Designing a minibinder against a SleB cell wall hydrolase

The target was a SleB domain-containing cell wall hydrolase from Eubacteriales, and the sequence used may represent one domain of the protein.

Target sequence: MHLLAHVVYGEARGEDYIGKVAVAAVVLNRVKSPHFPNTIKEVIYQPGAFTCVDDGQINLKPDHEAYLAAADAILGKDPTKGCLFYMNPRTATSRWMRKRISADNATVIGNHVFVP

Starting binder, 94 residues: MAAALDAEPYERAIELAKEAEDEEELEEILFLIGVVAFVQYRESVRESISSPADREAALAERKESLVELLERNGFTEEQGRRAFDQARDTYESQ

Folding the sequences together gives this model.
């Protein structure tokens, strides 16, 4: 299974292209961070990290844009400029995440808010 | 060569492939490199080549260029060929 493309599809299939690249970039930024596991698989399967793992949408076949967005991210495209977290503010229930997006360093891309 | 790759855009992805810890992660990264190589070439060539036979020849040249780039970086001919063919199959068979 091409996990990066599958997470992009499961998390961001309704987002514009740049929003898809942004989700892929967050996964890769976590892989590089000393605060996260250092493989794509381990980052994606961290408990509670991605809703699409919990609800099984990670198993859906990605569309062409999801594959290309994942590919752009591995080439180094990062619209979030190094962010490690994101949420949809309309659906997110975590108070920790809501507090984090009120910081001055949040970046809005599509329906998601990205933070360091 | 109109179909030849510029290596610079792929440098980050190639580094990631060299650092892959298992075969599935490596295969995914190489496949995604293949996706960029196929899609970028297909989009950049469409205006300049109208003949189906000439398009096929140019695609073969792009594939060879990708294989050569990956071989220079320590991957096998088979790995490069598979990455490009899987990307082509994904986008052509829909």
């Amino acid at each position: 299974m091409h996990l990066l493309a599958h997470v992009v599809y499961g998390e961001a299939r309704g987002e514009d292209y740049i929003g898809k690249v942004a989700v892929a970039a967050v996964v890769l930024n976590r892989v590089k961070s000393p605060h996260f596991p250092n493989t794509i698989k381990e980052v994606i399967y961290q408990p509670g990290a991605f809703t699409c793992v919990d609800d099984g949408q990670i198993n859906l076949k990605p569309d062409h844009e999801a594959y290309l967005a994942a590919a752009d991210a591995i080439l180094g495209k990062d619209p979030t400029k190094g962010c490690l977290f994101y949420m949809n503010p309309r659906t997110a229930t975590s108070r920790w995440m809501r507090k984090r997006i009120s910081a001055d360093n949040a970046t809005v891309i599509g329906n998601h808010v990205f933070v360091p | 060569m109109a179909a030849a790759l510029d290596a610079e855009p792929y440098e980050r992805a190639i580094e990631l492939a060299k650092e892959a810890e298992d075969e599935e992660e490596l295969e995914e990264i190489l496949f995604l490199i293949g996706v960029v190589a196929f899609v970028q070439y297909r989009e950049s060539v469409r205006e300049s080549i109208s003949s189906p036979a000439d398009r096929e020849a140019a695609l073969a040249e792009r594939k060879e260029s990708l294989v050569e780039l990956l071989e220079r970086n320590g991957f096998t001919e088979e790995q490069g060929r598979r990455a490009f063919d899987q990307a082509r199959d994904t986008y052509e068979s829909q």

The site was mostly helical. It included the target's stretch from His64 to Leu75, its N-terminus from Met1 to Ala5, and the neighborhoods of Lys32 and Lys41. The binder met it chiefly through its second helix, with help from the first and fourth helices and a loop. All structures and binding effects described here were computed, and none has been checked by experiment.

Each variant carried one swap in the binder and was compared with the incumbent, the best design up to that point.

Ala13Ile was predicted to weaken binding sharply. In the first helix, Ala13 had rested against the target's Ile74 and Leu75 and shared a backbone hydrogen bond with Ile74. With isoleucine, no reliable bound arrangement emerged, perhaps because a branched side chain could not fit so close to the target.

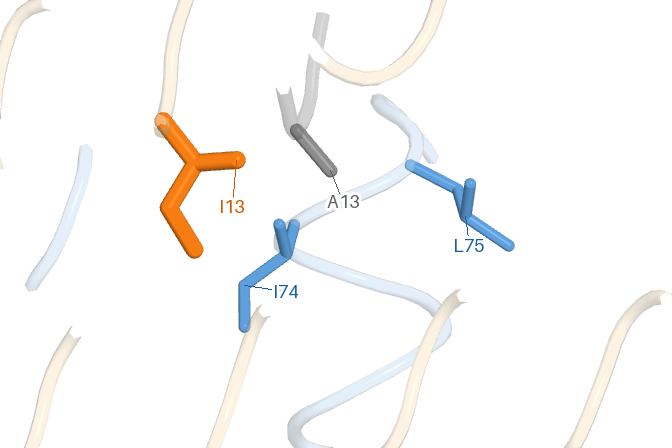
Ala13Ile beside the target's Ile74 and Leu75, with the old side chain in gray, the new one in orange and target residues in blue. Throughout, dashed lines are the polar contacts of just the one model drawn; only those that persist from model to model count as bonds in the text.

Phe31Tyr was predicted to strengthen binding, and it became the incumbent. This second-helix ring kept its contact with the target's Tyr67 but left His2. Farther off, the binder's Glu21 engaged target Thr39 and Lys41, and its Asp22 formed a salt bridge to Lys41, while binder residues Leu16, Glu25 and Glu28 gave up some contacts. The added hydroxyl had no evident partner, so the benefit may have come from this wider adjustment.

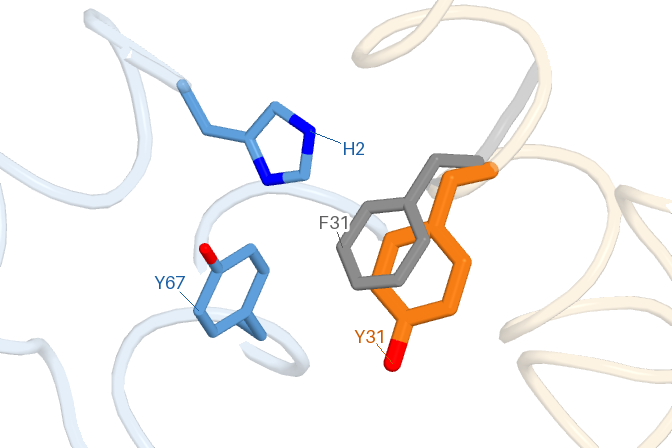
Phe31Tyr with the target's His2 and Tyr67.

Val36Ala also strengthened predicted binding and was carried forward alongside Tyr31. Valine, in the second helix, had touched the target's Ala71 and Leu75, whereas alanine touched only Leu75. Trimming the side chain plausibly let the two helices sit together more comfortably.

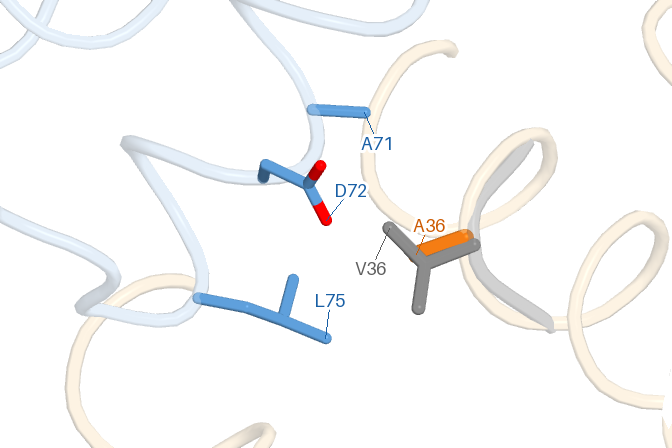
Val36Ala with the target's Ala71, Asp72 and Leu75.

Tyr31Phe, a reversal of the earlier swap, was predicted to weaken binding. The ring returned to the target's His2, but the links from the binder's Glu21 and Asp22 to target Thr39 and Lys41 fell away. Tyrosine was thus preferred with either valine or alanine at position 36.

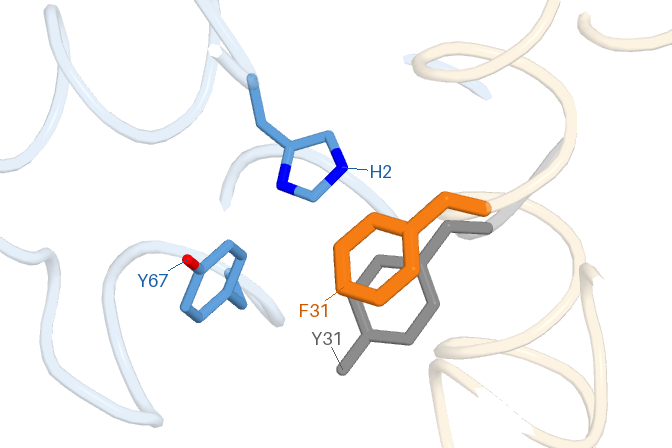
Tyr31Phe with the target's His2 and Tyr67.

With Glu25Asn, predicted binding became much weaker. The second-helix glutamate had lain against the target's Ile40 and hydrogen-bonded to the backbone of Lys41. Asparagine instead met Thr39 and the backbone of Ile40, the binder shifted, and its Glu21 lost hold of target Thr39 and Lys41. The shorter, neutral side chain apparently could not maintain the original placement.

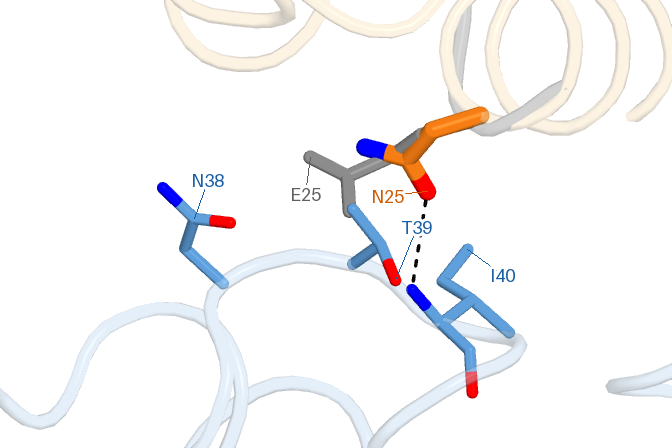
Glu25Asn, with the old binder overlaid on the new pose, near the target's Asn38, Thr39 and Ile40.

Leu32Phe left predicted binding essentially unchanged, and leucine stayed. From the second helix, Leu32 covered the target's Tyr67, Ala70, Ala71 and Ile74. Phenylalanine kept these and extended to His2, Leu4 and Ala5, while the binder's Glu21 changed partners. There seemed to be room for a larger hydrophobic group, but no net reward for it.

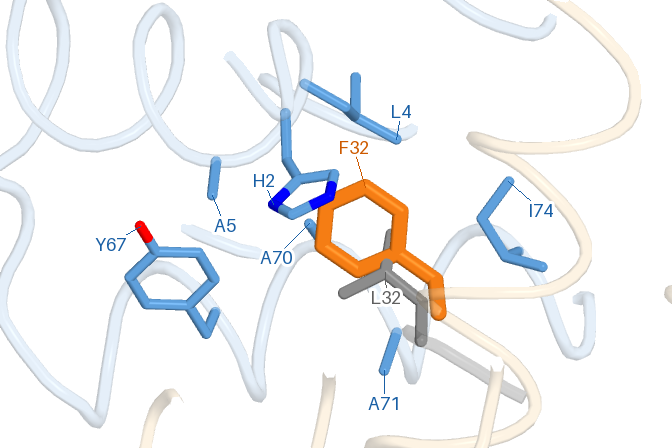
Leu32Phe among the target's His2, Leu4, Ala5, Tyr67, Ala70, Ala71 and Ile74.

Ala13His was predicted to weaken binding severely. Where alanine had nestled against the target's Ile74, the histidine ring left the complex without a dependable pose. As with isoleucine, crowding was a likely cause.

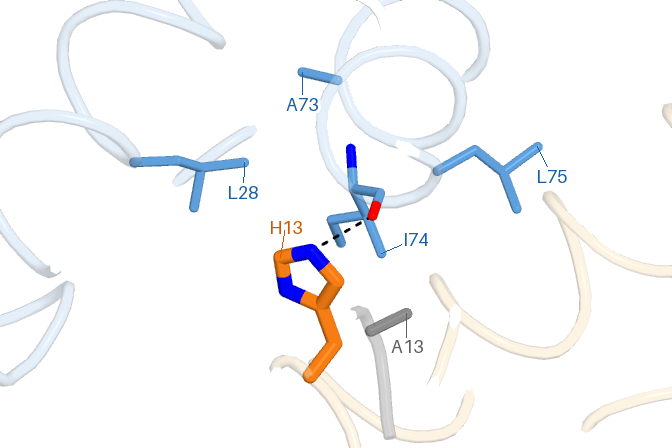
Ala13His near the target's Leu28, Ala73, Ile74 and Leu75.

For Leu16Glu, the prediction was far weaker binding. This first-helix position traded hydrophobic contact with the target's Ile74 for a salt bridge to Lys32, and the binder's Glu21 and Asp22 lost their links to target Lys41. The new charge pair was probably poor compensation, since a carboxylate is costly to pull out of water beside a nonpolar surface.

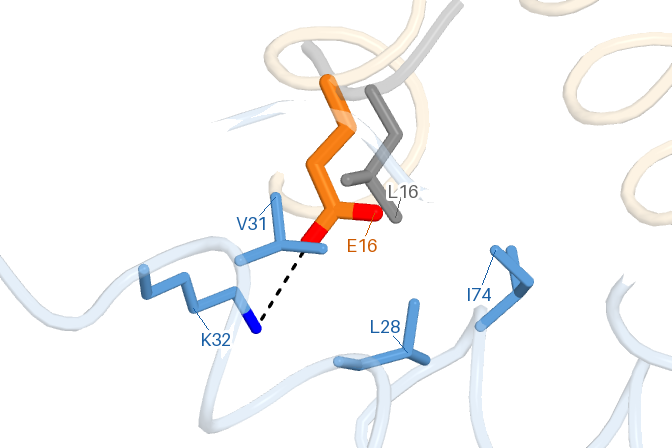
Leu16Glu with the target's Leu28, Val31, Lys32 and Ile74.

Glu27Arg was predicted to weaken binding by a wide margin. The glutamate, on the second helix, had hydrogen-bonded to the target's His2. Arginine found no lasting partner, and the binder's Glu25 came off target Ile40. A positive charge may also have been unwelcome near the histidine and the start of the target chain.

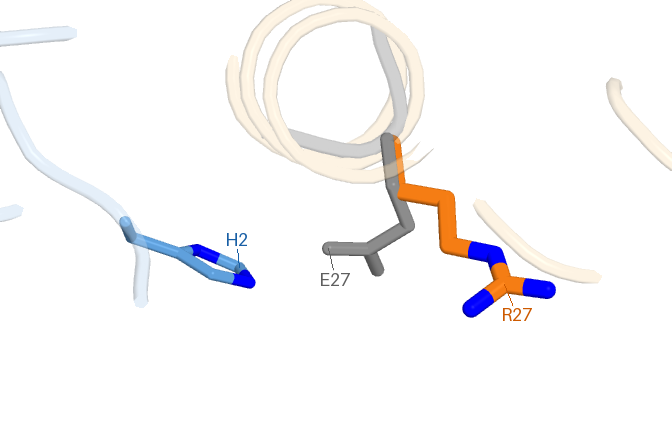
Glu27Arg beside the target's His2.

Arg42Glu brought a large predicted weakening of binding, although neither side chain at this second-helix position made steady contact with the target. Elsewhere, the binder's Asp22 lost its salt bridge to target Lys41, and its Glu27 lost the bond to target His2. Local contacts did not explain the result, but reversing a charge in an already acidic binder might have unsettled the binder itself.

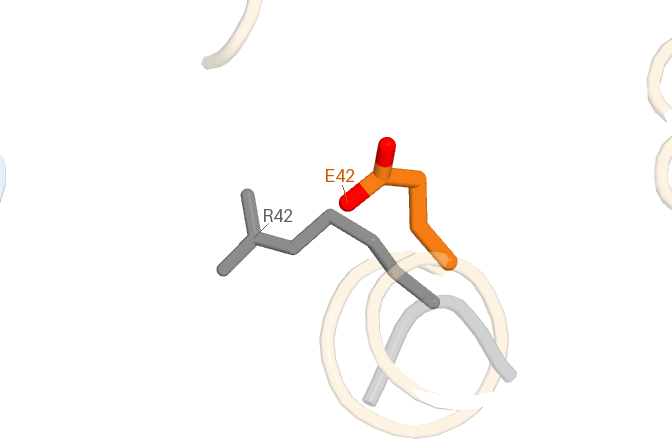
Arg42Glu, with no target residue near enough to be drawn.

Glu27Leu was predicted to weaken binding. Leucine could not reproduce the hydrogen bond to the target's His2 and made no stable contact in its place. The penalty was smaller than with arginine, consistent with the lost bond costing something and a positive charge costing more.

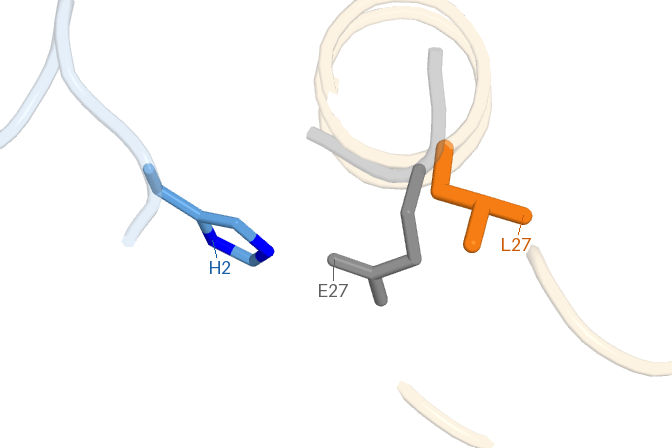
Glu27Leu beside the target's His2.

Arg12Lys made no appreciable difference to predicted binding and was not kept. The first-helix arginine had hydrogen-bonded to the backbone of the target's Leu28 while lying near the similarly charged Lys32. Lysine only grazed Ile74, Leu75 and Gly76. Losing the bond and escaping the repulsion may have roughly canceled out.

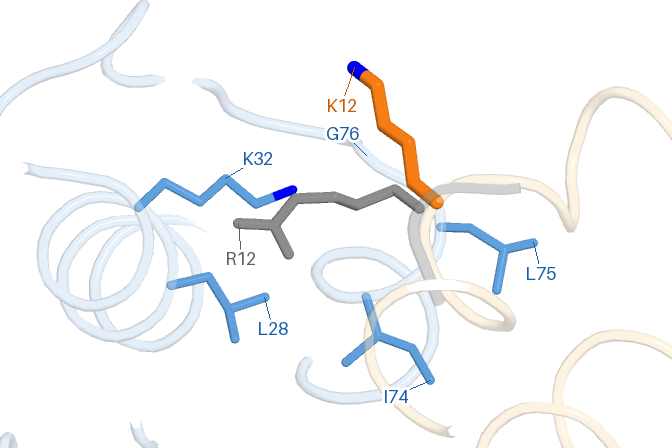
Arg12Lys with the target's Leu28, Lys32, Ile74, Leu75 and Gly76.

Predicted binding held about level with Glu21Leu, so the incumbent stood. In the binder's loop, leucine still lay against the target's Thr39 and Lys41. It gave up the hydrogen bond to Thr39 but also removed a negative charge near the target's Glu42, which could have made the exchange an even one.

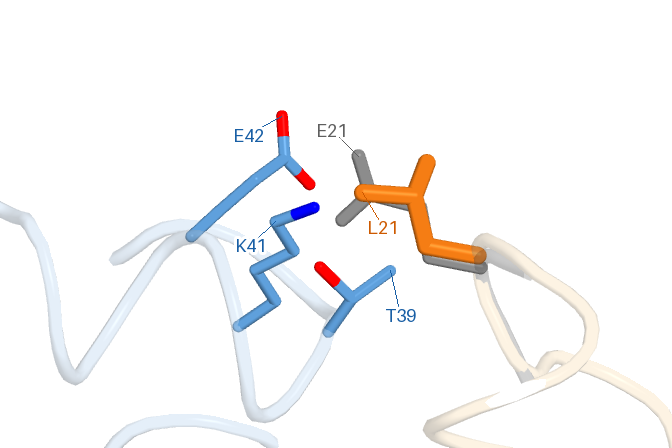
Glu21Leu with the target's Thr39, Lys41 and Glu42.

Glu28Asp was predicted to weaken binding. From the second helix, glutamate had reached the backbone of the target's Leu3, Leu4 and Ala5, an arrangement suited to capping the exposed amides at the start of a helix. Aspartate engaged only His2, and the binder's Glu27 lost its own bond to that residue. With the charge preserved, the shorter reach was the likely problem.

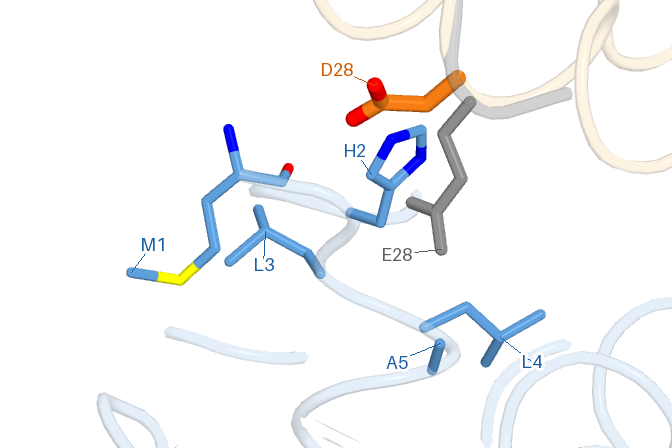
Glu28Asp beside the target's Met1 through Ala5.

Ala36Leu weakened predicted binding greatly. Leucine touched the target's Ala71 as well as Leu75, much as valine had, while the binder's Ile29 lost contact with target Ile40. Alanine's advantage over both larger residues suggested that bulk here propped the surfaces apart.

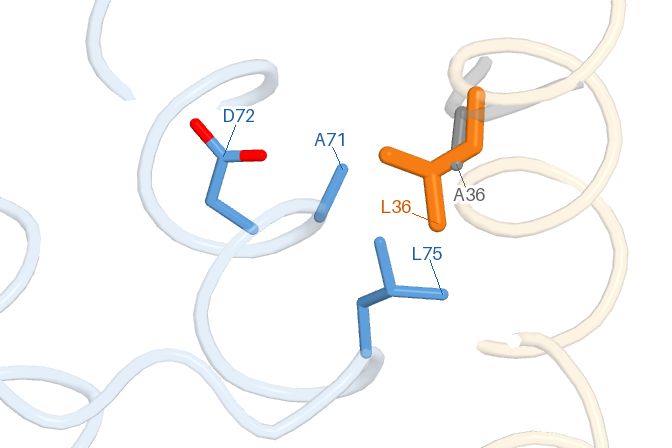
Ala36Leu with the target's Ala71, Asp72 and Leu75.

Tyr91Leu was predicted to weaken binding substantially. In the fourth helix, tyrosine had lain against the target's His64 and Leu68 and hydrogen-bonded to the His64 backbone. Leucine stayed with His64, bonding through its own backbone, but lost Leu68, and the binder's distant loop contacts rearranged. The long aromatic side chain probably helped anchor this end of the interface.

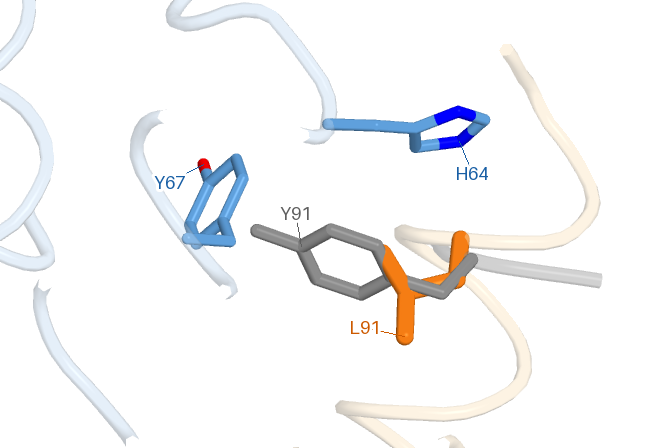
Tyr91Leu, with the old binder overlaid on the new pose, near the target's His64 and Tyr67.

With Ala13Tyr, binding was predicted to weaken drastically. Alanine's contact with the target's Ile74 gave way to a complex with no trustworthy placement. Isoleucine, histidine and tyrosine differ in chemistry but all exceed alanine in size, which pointed to a shortage of space.

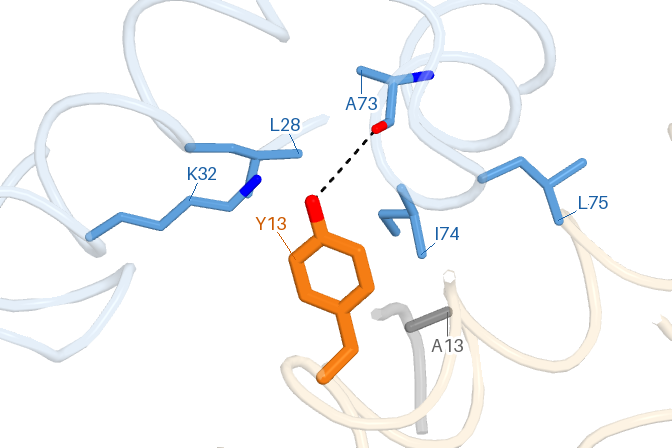
Ala13Tyr near the target's Leu28, Lys32, Ala73, Ile74 and Leu75.

Arg12Met left predicted binding about where it was and was not adopted. Methionine dropped the hydrogen bond to the target's Leu28 backbone and the repulsion from Lys32, and instead leaned on Lys32 and Ile74. Together with the lysine variant, this suggested that the position accepted long, flexible side chains with or without a charge.

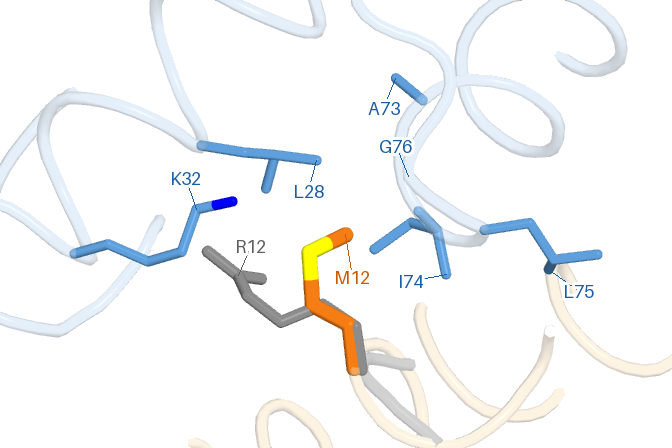
Arg12Met with the target's Leu28, Lys32 and Ala73 through Gly76.

The best design overall was Phe31Tyr/Val36Ala. It was predicted to bind far more strongly than the starting design, and its interface was modeled with confidence.

Final sequence: MAAALDAEPYERAIELAKEAEDEEELEEILYLIGVAAFVQYRESVRESISSPADREAALAERKESLVELLERNGFTEEQGRRAFDQARDTYESQ

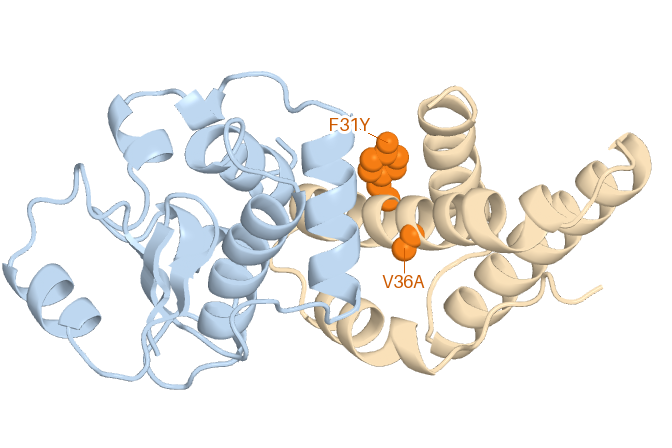
The whole final complex, with the target in pale blue, the binder in pale orange and the Phe31Tyr/Val36Ala side chains as orange spheres.

For this target, the predictions favored a close hydrophobic fit along its Tyr67 to Leu75 stretch. That meant small alanines at binder positions 13 and 36, a nonpolar leucine at 16, leucine or phenylalanine at 32, and tyrosine at 31. Another tyrosine, at binder position 91, suited the target's His64 and Leu68. Around this core they favored glutamates at binder positions 25, 27 and 28, serving the target's Lys41 backbone, His2 side chain and N-terminal backbone, respectively. Binder positions 12 and 21 tolerated the alternatives tried.

The predictions argued against adding bulk at binder positions 13 or 36, placing an acid at 16, shortening the glutamates at 25 or 28, removing the acid at 27, or replacing the ring at 91 with leucine. They also disfavored reversing the charge of the binder's Arg42, even though it had no steady hold on the target.